# Editing a minibinder against a 2Fe-2S ferredoxin-type domain

The target is a 2Fe-2S ferredoxin-type domain-containing protein from *Marispirochaeta aestuarii*.

Target sequence: MARLTVQPENRSYPLSATVSLLNTLLRNSHPIQHKCGGKTQCGTCRIRILEGSRFLNPVGENELNRLGQENLAAGLRLACQTFAYGDVSIEIPKD

Starting binder: SDEMEEILRELEELVEEKLPDNPEAQRKLRKVKEKYRRGGDDEIVLRLIWAFQIYIAEVQEEQ

Modelled complex:
């Protein structure tokens, strides 16, 4: 069973390939900031991939447009648009 | 596999719930199911499912 690990807390949760990293965090009551103007996902759910990037879904056009190439190169993804089929370690940046 | 078949069933239910009258969504669903039926690698099929889940979320966000 793949696992999502969040640093620096070192909290680990089961990760299903078809459940986004955001929903994984929310289902396990892990705090993550997300601000929406009345929609489910709004683009403030930024995470930084520490390990396991090879298991992630490809970056889509919308994610690229919202984050930009520089942020993606730094390992940032949108948790609501990120899925993985293997073990992933992340941190949740403070804005 | 049995797990992939369950995932595809769940995806089909999600499409019917969230996008019941969307012909583009039905076309995408059919494409994913066809890729699986033709023996597509699980990783490739998963990538199609992921793209589709993101598409569904984006369409709902625009409503």
């Amino acid at each position: 069973m793949a696992r999502l690990t969040v640093q620096p807390e070192n909290r680990s949760y089961p990760l299903s390939a078809t459940v986004s990293l955001l929903n994984t965090l929310l289902r396990n009551s892990h705090p993550i900031q997300h601000k929406c103007g009345g929609k489910t996902q709004c683009g403030t759910c930024r995470i930084r991939i520490l390990e396991g990037s090879r298991f992630l879904n490809p970056v889509g056009e919308n994610e690229l447009n919202r984050l930009g190439q520089e942020n993606l190169a730094a390992g940032l993804r949108l948790a609501c648009q990120t899925f993985a089929y293997g073990d992933v370690s992340i941190e949740i940046p403070k804005d | 596999s049995d797990e992939m078949e369950e995932i595809l069933r769940e995806l089909e239910e999600l499409v019917e719930e969230k996008l019941p009258d969307n012909p583009e969504a039905q076309r995408k669903l059919r494409k994913v199911k066809e890729k699986y039926r033709r023996g597509g690698d699980d990783e490739i099929v998963l990538r199609l499912i992921w793209a589709f889940q993101i598409y569904i979320a984006e369409v709902q966000e625009e409503q």

All structures and binding outcomes described here are computed predictions, and none comes from an assay.

## Helix 3, from its middle to its tip

The first candidate combined Q53M and E61D in the binder's third helix. Q53 had hydrogen-bonded to the backbone of target T18 and rested on target F83, while E61 lay against target K39. Predicted binding was essentially unchanged, so the starting design remained the parent, the design on which further edits were made. M53 packed against T18 and F83, and D61 hydrogen-bonded to target T40. Methionine's nonpolar contact may have compensated for the lost backbone bond.

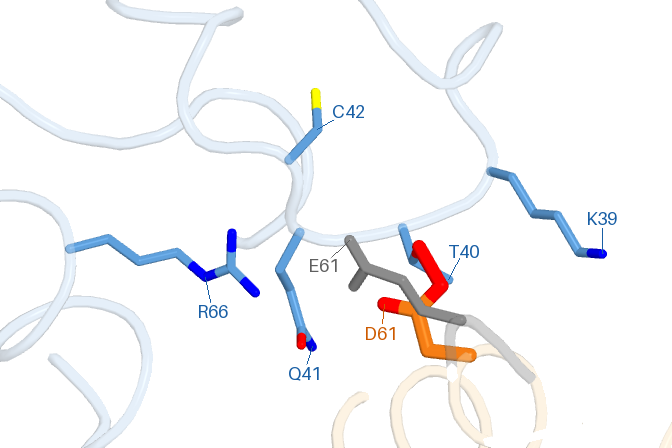
E61D is shown near target K39, T40 and R66, with the old side chain gray, the new one orange and target residues blue. Only one of the repeated predictions is pictured each time, with dashes for its possible hydrogen bonds; the text follows the consensus of the predictions, so the two can differ.

Next came E61D alone, shortening the binder glutamate that touched target K39. The modelled interaction held steady, and the parent stayed. D61 could not be placed reliably, but the two candidates together suggested that neither edit mattered much here.

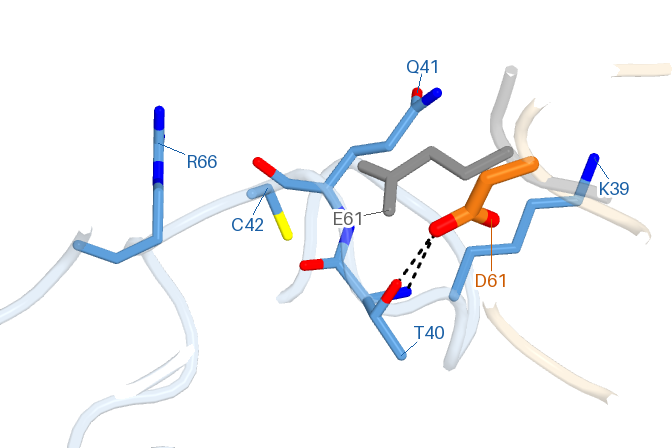
E61D is shown with target K39, T40, Q41 and R66.

E62N changed a binder residue with no lasting target contact. This candidate matched the parent in silico and was set aside. The asparagine found no steady partner either, and binder E61 lost its contact with target K39 at no apparent cost.

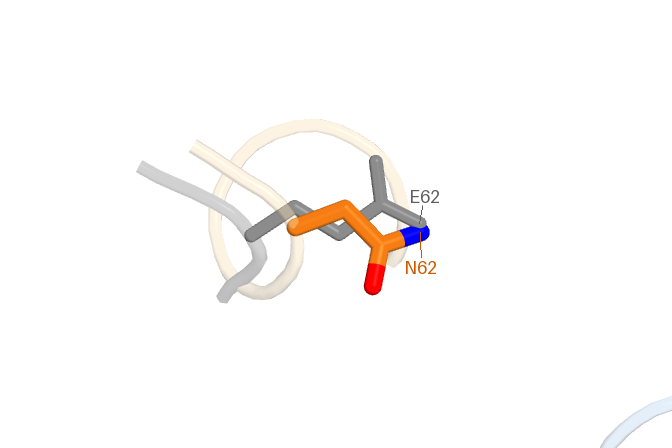
E62N is shown with no target residue close enough to draw.

I54G removed a binder side chain that grazed target N57, Q81 and F83. The edit was predicted to impair binding and was dropped. No dependable pose emerged. Glycine offers little packing surface and tends to loosen a helix, either of which might have mattered in this parent.

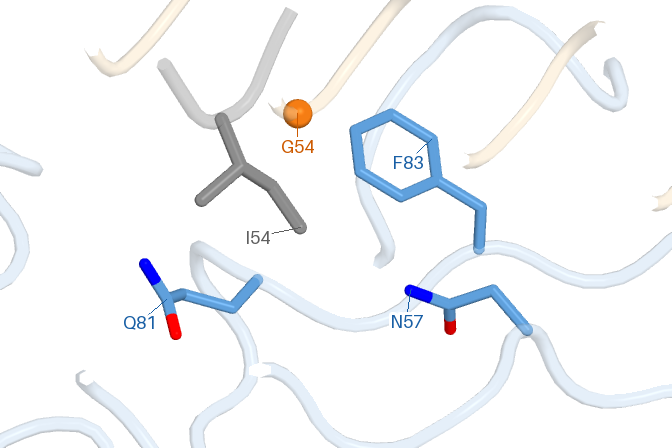
I54G is shown with target N57, Q81 and F83.

Another candidate paired I54Y with E62Q, replacing the lightly touching binder isoleucine and the unengaged glutamate. It underperformed in silico and was discarded. Its pose was uncertain, so crowding by the tyrosine ring was only a possibility, and the two edits could not be separated.

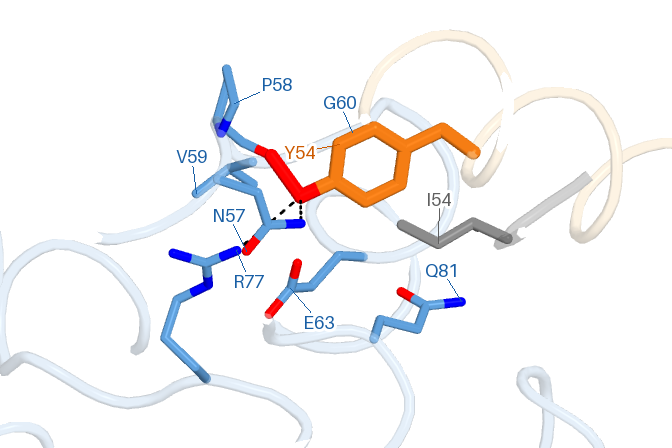
I54Y is shown with target N57, P58, G60 and Q81.

## Helix 1 and the end of helix 3

I7T altered a residue in the binder's first helix that packed against target T18. The modelled interaction got stronger, and this candidate became the parent. T7 kept the packing and added a hydrogen bond to T18. Threonine is branched like isoleucine but carries a hydroxyl, which probably suited a partner that is itself partly polar.

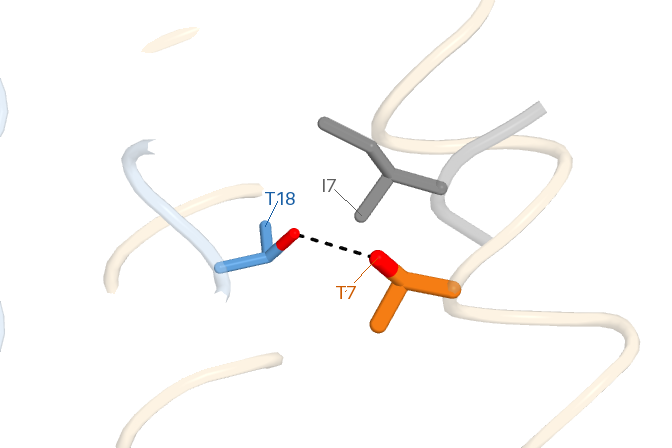
I7T is shown beside target T18.

E61D was tried on the new parent, where binder E61 lay against target T40 and Q41, hydrogen-bonded to the Q41 backbone and formed a salt bridge with target R66. Predicted binding stayed level, and the edit was not kept. D61 instead touched target K39 and bonded to the T40 backbone. The salt bridge therefore seemed replaceable.

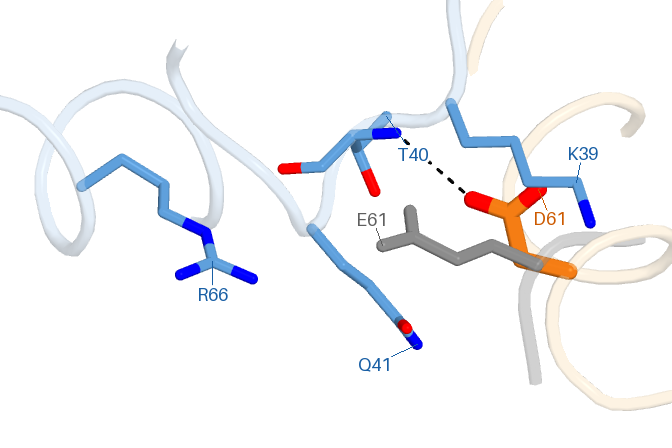
E61D is shown with target K39, T40, Q41 and R66.

The following candidate combined E3W with E61D. Binder E3 had only brushed target M1, S16, A17 and T18, while E61 engaged target T40, Q41 and R66. The pair was predicted to impair binding and was rejected. No reliable pose was found. Since E61D alone had been neutral on this parent, the bulky tryptophan was the likelier cause.

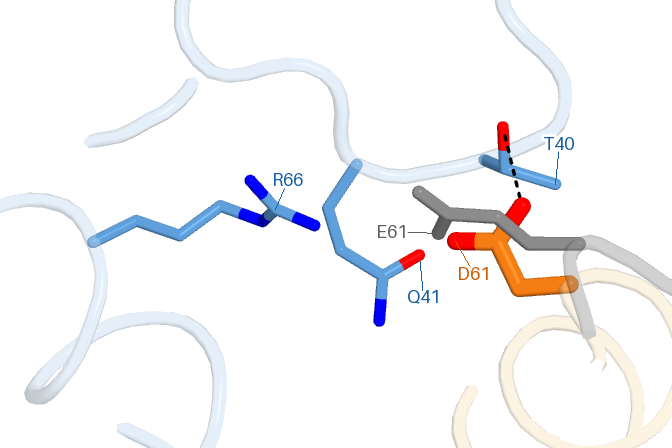
E61D is shown with target T40, Q41 and R66.

Q53M was then joined with E61S, replacing the binder's links to target T18 and F83 and to target T40, Q41 and R66. The modelled interaction weakened, so the parent stood. Neither new residue had a trustworthy placement. Q53M had been tolerated earlier, which hinted that serine was too short or lacked a useful charge, but E61S was not tested alone.

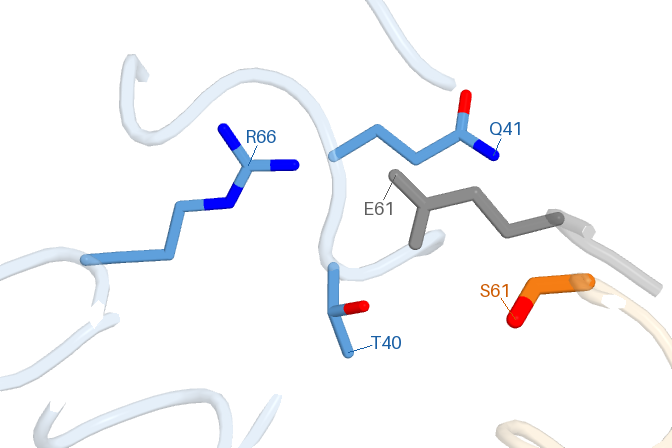
E61S is shown with target T40, Q41 and R66.

T7F and A57Y put aromatic rings where binder T7 had bonded to target T18 and binder A57 had skimmed target T40. This candidate underperformed the parent in silico and was dropped. The pose was unresolved. Phenylalanine cannot supply threonine's side-chain hydrogen bond, and either ring might have been too large.

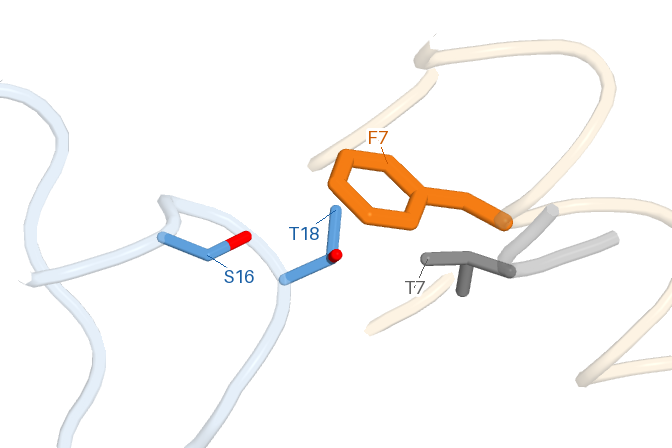
T7F is shown near target S16 and T18, with the variant laid onto the earlier design's pose.

## The face around target F83 and Y85

W50V shrank a central binder residue that had hydrogen-bonded to the backbone of target A17 and covered target L56, N57, P58, F83 and Y85. The edit was predicted to improve binding and was carried forward. The binder shifted, with V50 nestling against target A17, N57, F83, A84 and Y85. Binder E10 took over bonding and packing at target T18 from T7, binder E43 gained packing on target Y85, and binder L46 left target A17. The smaller nonpolar side chain probably let the helix settle into a better fit.

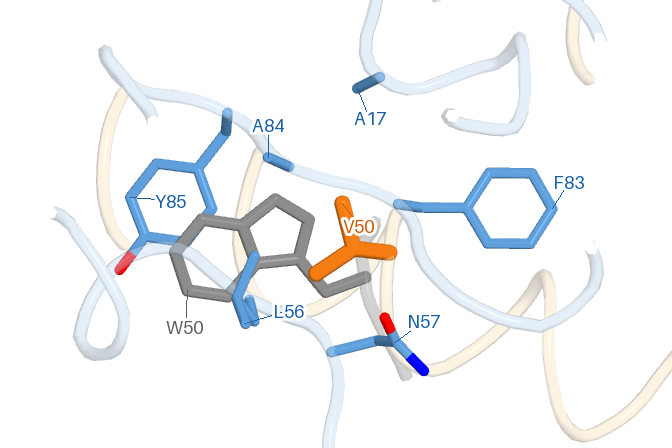
W50V is shown with target A17, N57, F83, A84 and Y85, with the old binder laid onto the new pose.

E43K reversed the charge of a binder residue that formed a salt bridge with target R54 and both hydrogen-bonded to and packed on target Y85. The modelled interaction became much weaker, and E43 was retained. No credible pose remained. Lysine would probably repel R54, and it cannot accept a hydrogen bond from the tyrosine hydroxyl.

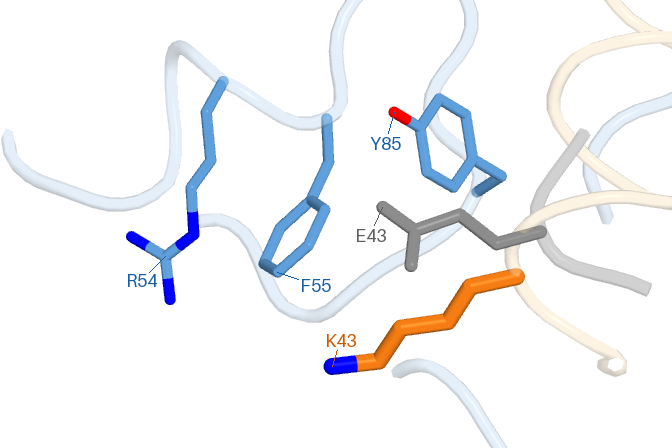
E43K is shown with target R54, F55 and Y85.

## Helix 3 beside target N57, Q81 and N62

A57Q was combined with E61D. Binder A57 had made only glancing contact with target Q81, and binder E61 had hydrogen-bonded to target T40. This candidate outperformed the parent in silico and replaced it. Q57 reached target T40, Q81 and F83 and bonded to the backbone of target C80, while D61 bonded to target T40 and N62. Glutamine's long, flexible reach plausibly helped, but neither edit was isolated on this parent.

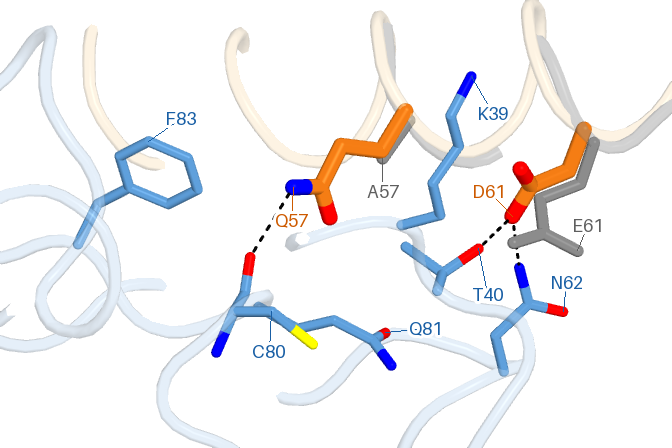
A57Q and E61D are shown with target T40, N62, C80, Q81 and F83.

The next candidate carried P23K, Q53A, I54G and E62N. Binder P23, in helix 2, and E62 had no stable target contacts. Q53 bonded to the backbone of target A17 and packed on target T18 and F83, while I54 lay on target N57 and F83. The set was predicted to improve binding greatly, and all four edits entered the parent.

A53 kept the F83 contact, G54 only grazed N57 and F83, and K23 remained unengaged. Binder N62 hydrogen-bonded to target N62. Binder E58 also met target N62, packing on it and bonding to its backbone despite the nearby negative charge of target E61. Binder Q57 lost its bond to target C80. Smaller side chains may have let the helix end approach the target. No single edit could be credited, and I54G's earlier predicted cost suggested that its effect depended on its surroundings.

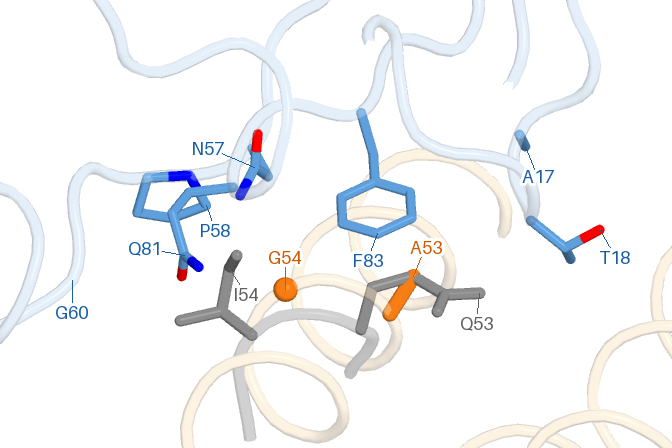
I54G and Q53A are shown with target A17, T18, N57 and F83.

A51S added a hydroxyl to the binder alanine resting on target P58. It made no clear difference in silico and was not adopted. S51 only brushed target N57 and P58, suggesting that this small contact contributed little.

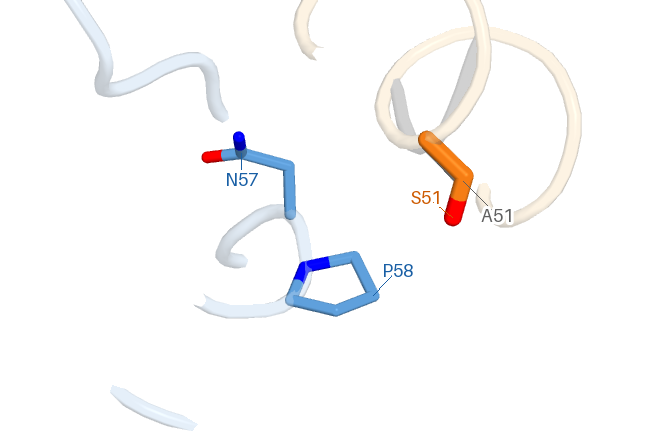
A51S is shown with target N57 and P58.

E43F, A53S, G54W and E58S came together. Binder E43 had bonded to target Y85, A53 touched target F83, and G54 skimmed target N57 and F83. Binder E58 packed on target G60 and N62 and bonded to the backbone of target E61 and N62. The modelled interaction got weaker, and the parent was kept.

F43 retained only packing on Y85. S53 bonded to the backbone of target A17 and touched target T18 and F83, while W54 spread over target N57 through G60 and F83. S58 lost steady contact, and the bond between binder N62 and target N62 disappeared. The added packing apparently did not repay the lost polar contacts, though the edits were not separated.

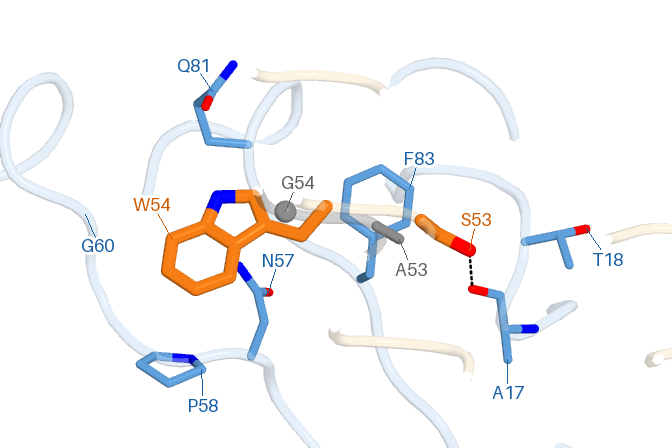
G54W and A53S are shown with target A17, T18, N57, P58, G60 and F83.

Another set comprised R47E, A51I, A53Q and D61V. Binder R47, A51 and A53 had rested on target Y85, P58 and F83 respectively, and D61 had hydrogen-bonded to target Q81. The candidate underperformed by a wide margin in silico and was discarded.

E47 and I51 kept their predecessors' partners, Q53 added packing and a backbone bond at target T18, and V61 lay on target N62 without the Q81 bond. Binder E10 and E43 lost hydrogen bonds to target S16 and Y85, although E43, Q57 and E58 gained other polar contacts. Burying valine among polar groups may have hurt, but the contacts did not explain so large a decline.

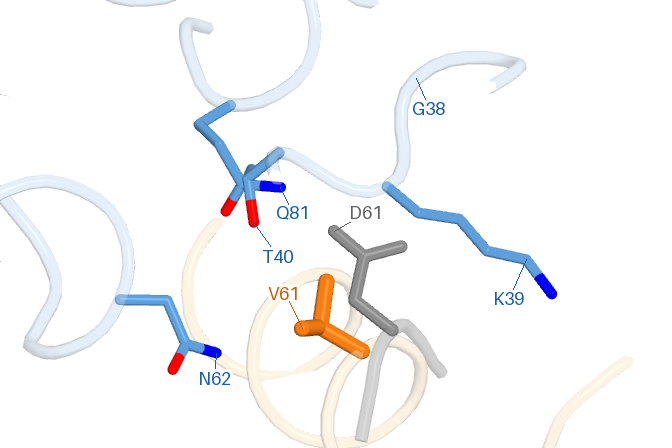
D61V is shown with target K39, T40, N62 and Q81.

## The rim and center of the interface

L14V and D41P changed a binder helix 1 residue that grazed target T18 and a binder loop residue without steady contact. Predicted binding hardly moved, and neither edit was kept. V14 still grazed T18 and P41 stayed unengaged, while binder E10 lost its packing on T18. Both edited positions appeared peripheral.

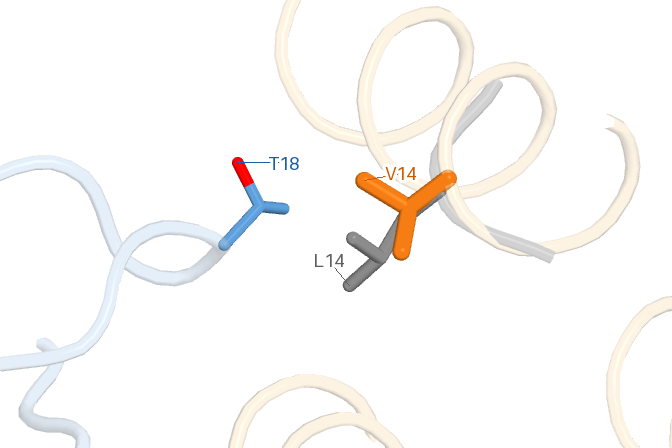
L14V is shown beside target T18.

V50P replaced the binder valine seated against target A17, N57, F83, A84 and Y85. It was predicted to impair binding, so V50 stayed. P50 lost the A17 contact, although binder I49 picked it up and binder E43 gained a salt bridge with target R54. Proline lacks a backbone NH and probably strained the helix at the center of the interface.

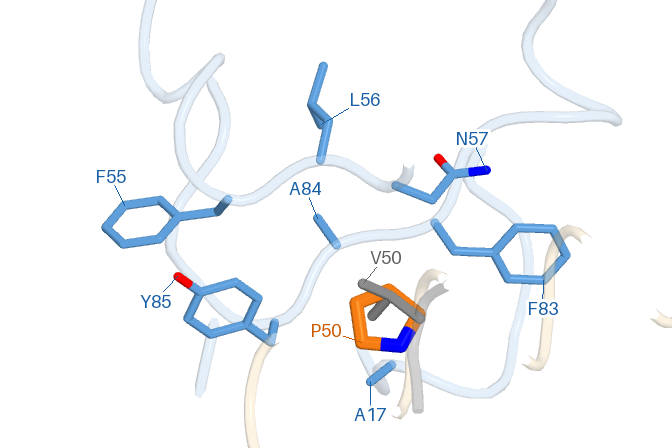
V50P is shown with target A17, N57, F83, A84 and Y85.

## What this target wants from a binder

The best design carried I7T, P23K, W50V, Q53A, I54G, A57Q, E61D and E62N. It far outperformed the starting design in silico, with a confidently predicted interface.

Final binder: SDEMEETLRELEELVEEKLPDNKEAQRKLRKVKEKYRRGGDDEIVLRLIVAFAGYIQEVQDNQ

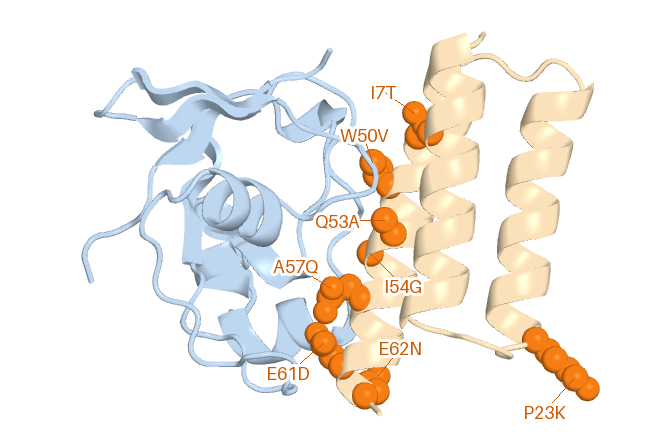
The final complex shows the target in pale blue, the binder in pale orange and side chains that differ from the start as orange spheres.

The predictions favor a compact nonpolar residue at binder position 50, facing target A17, N57, F83, A84 and Y85, where valine surpassed both tryptophan and proline. Around it, binder L46 and R47 pack on target Y85, A51 on target P58, and A53 and Q57 on target F83. Small residues at binder positions 53 and 54 were favored as part of a group of edits.

Polar side chains flank this core. The predictions favor an acid at binder position 43, near target Y85 and R54. In helix 1, binder E10 bonds to target S16 and T18, with L11 packing on T18. At the end of helix 3, binder E58 and N62 engage target N62, and binder D61 bonds to target Q81.

The predictions argue most clearly against lysine at binder position 43 and proline at 50. With less certainty, because these edits came in combinations, they also disfavor large aromatics at binder positions 3, 7, 54 and 57, and the loss of the acidic side chains at 58 and 61.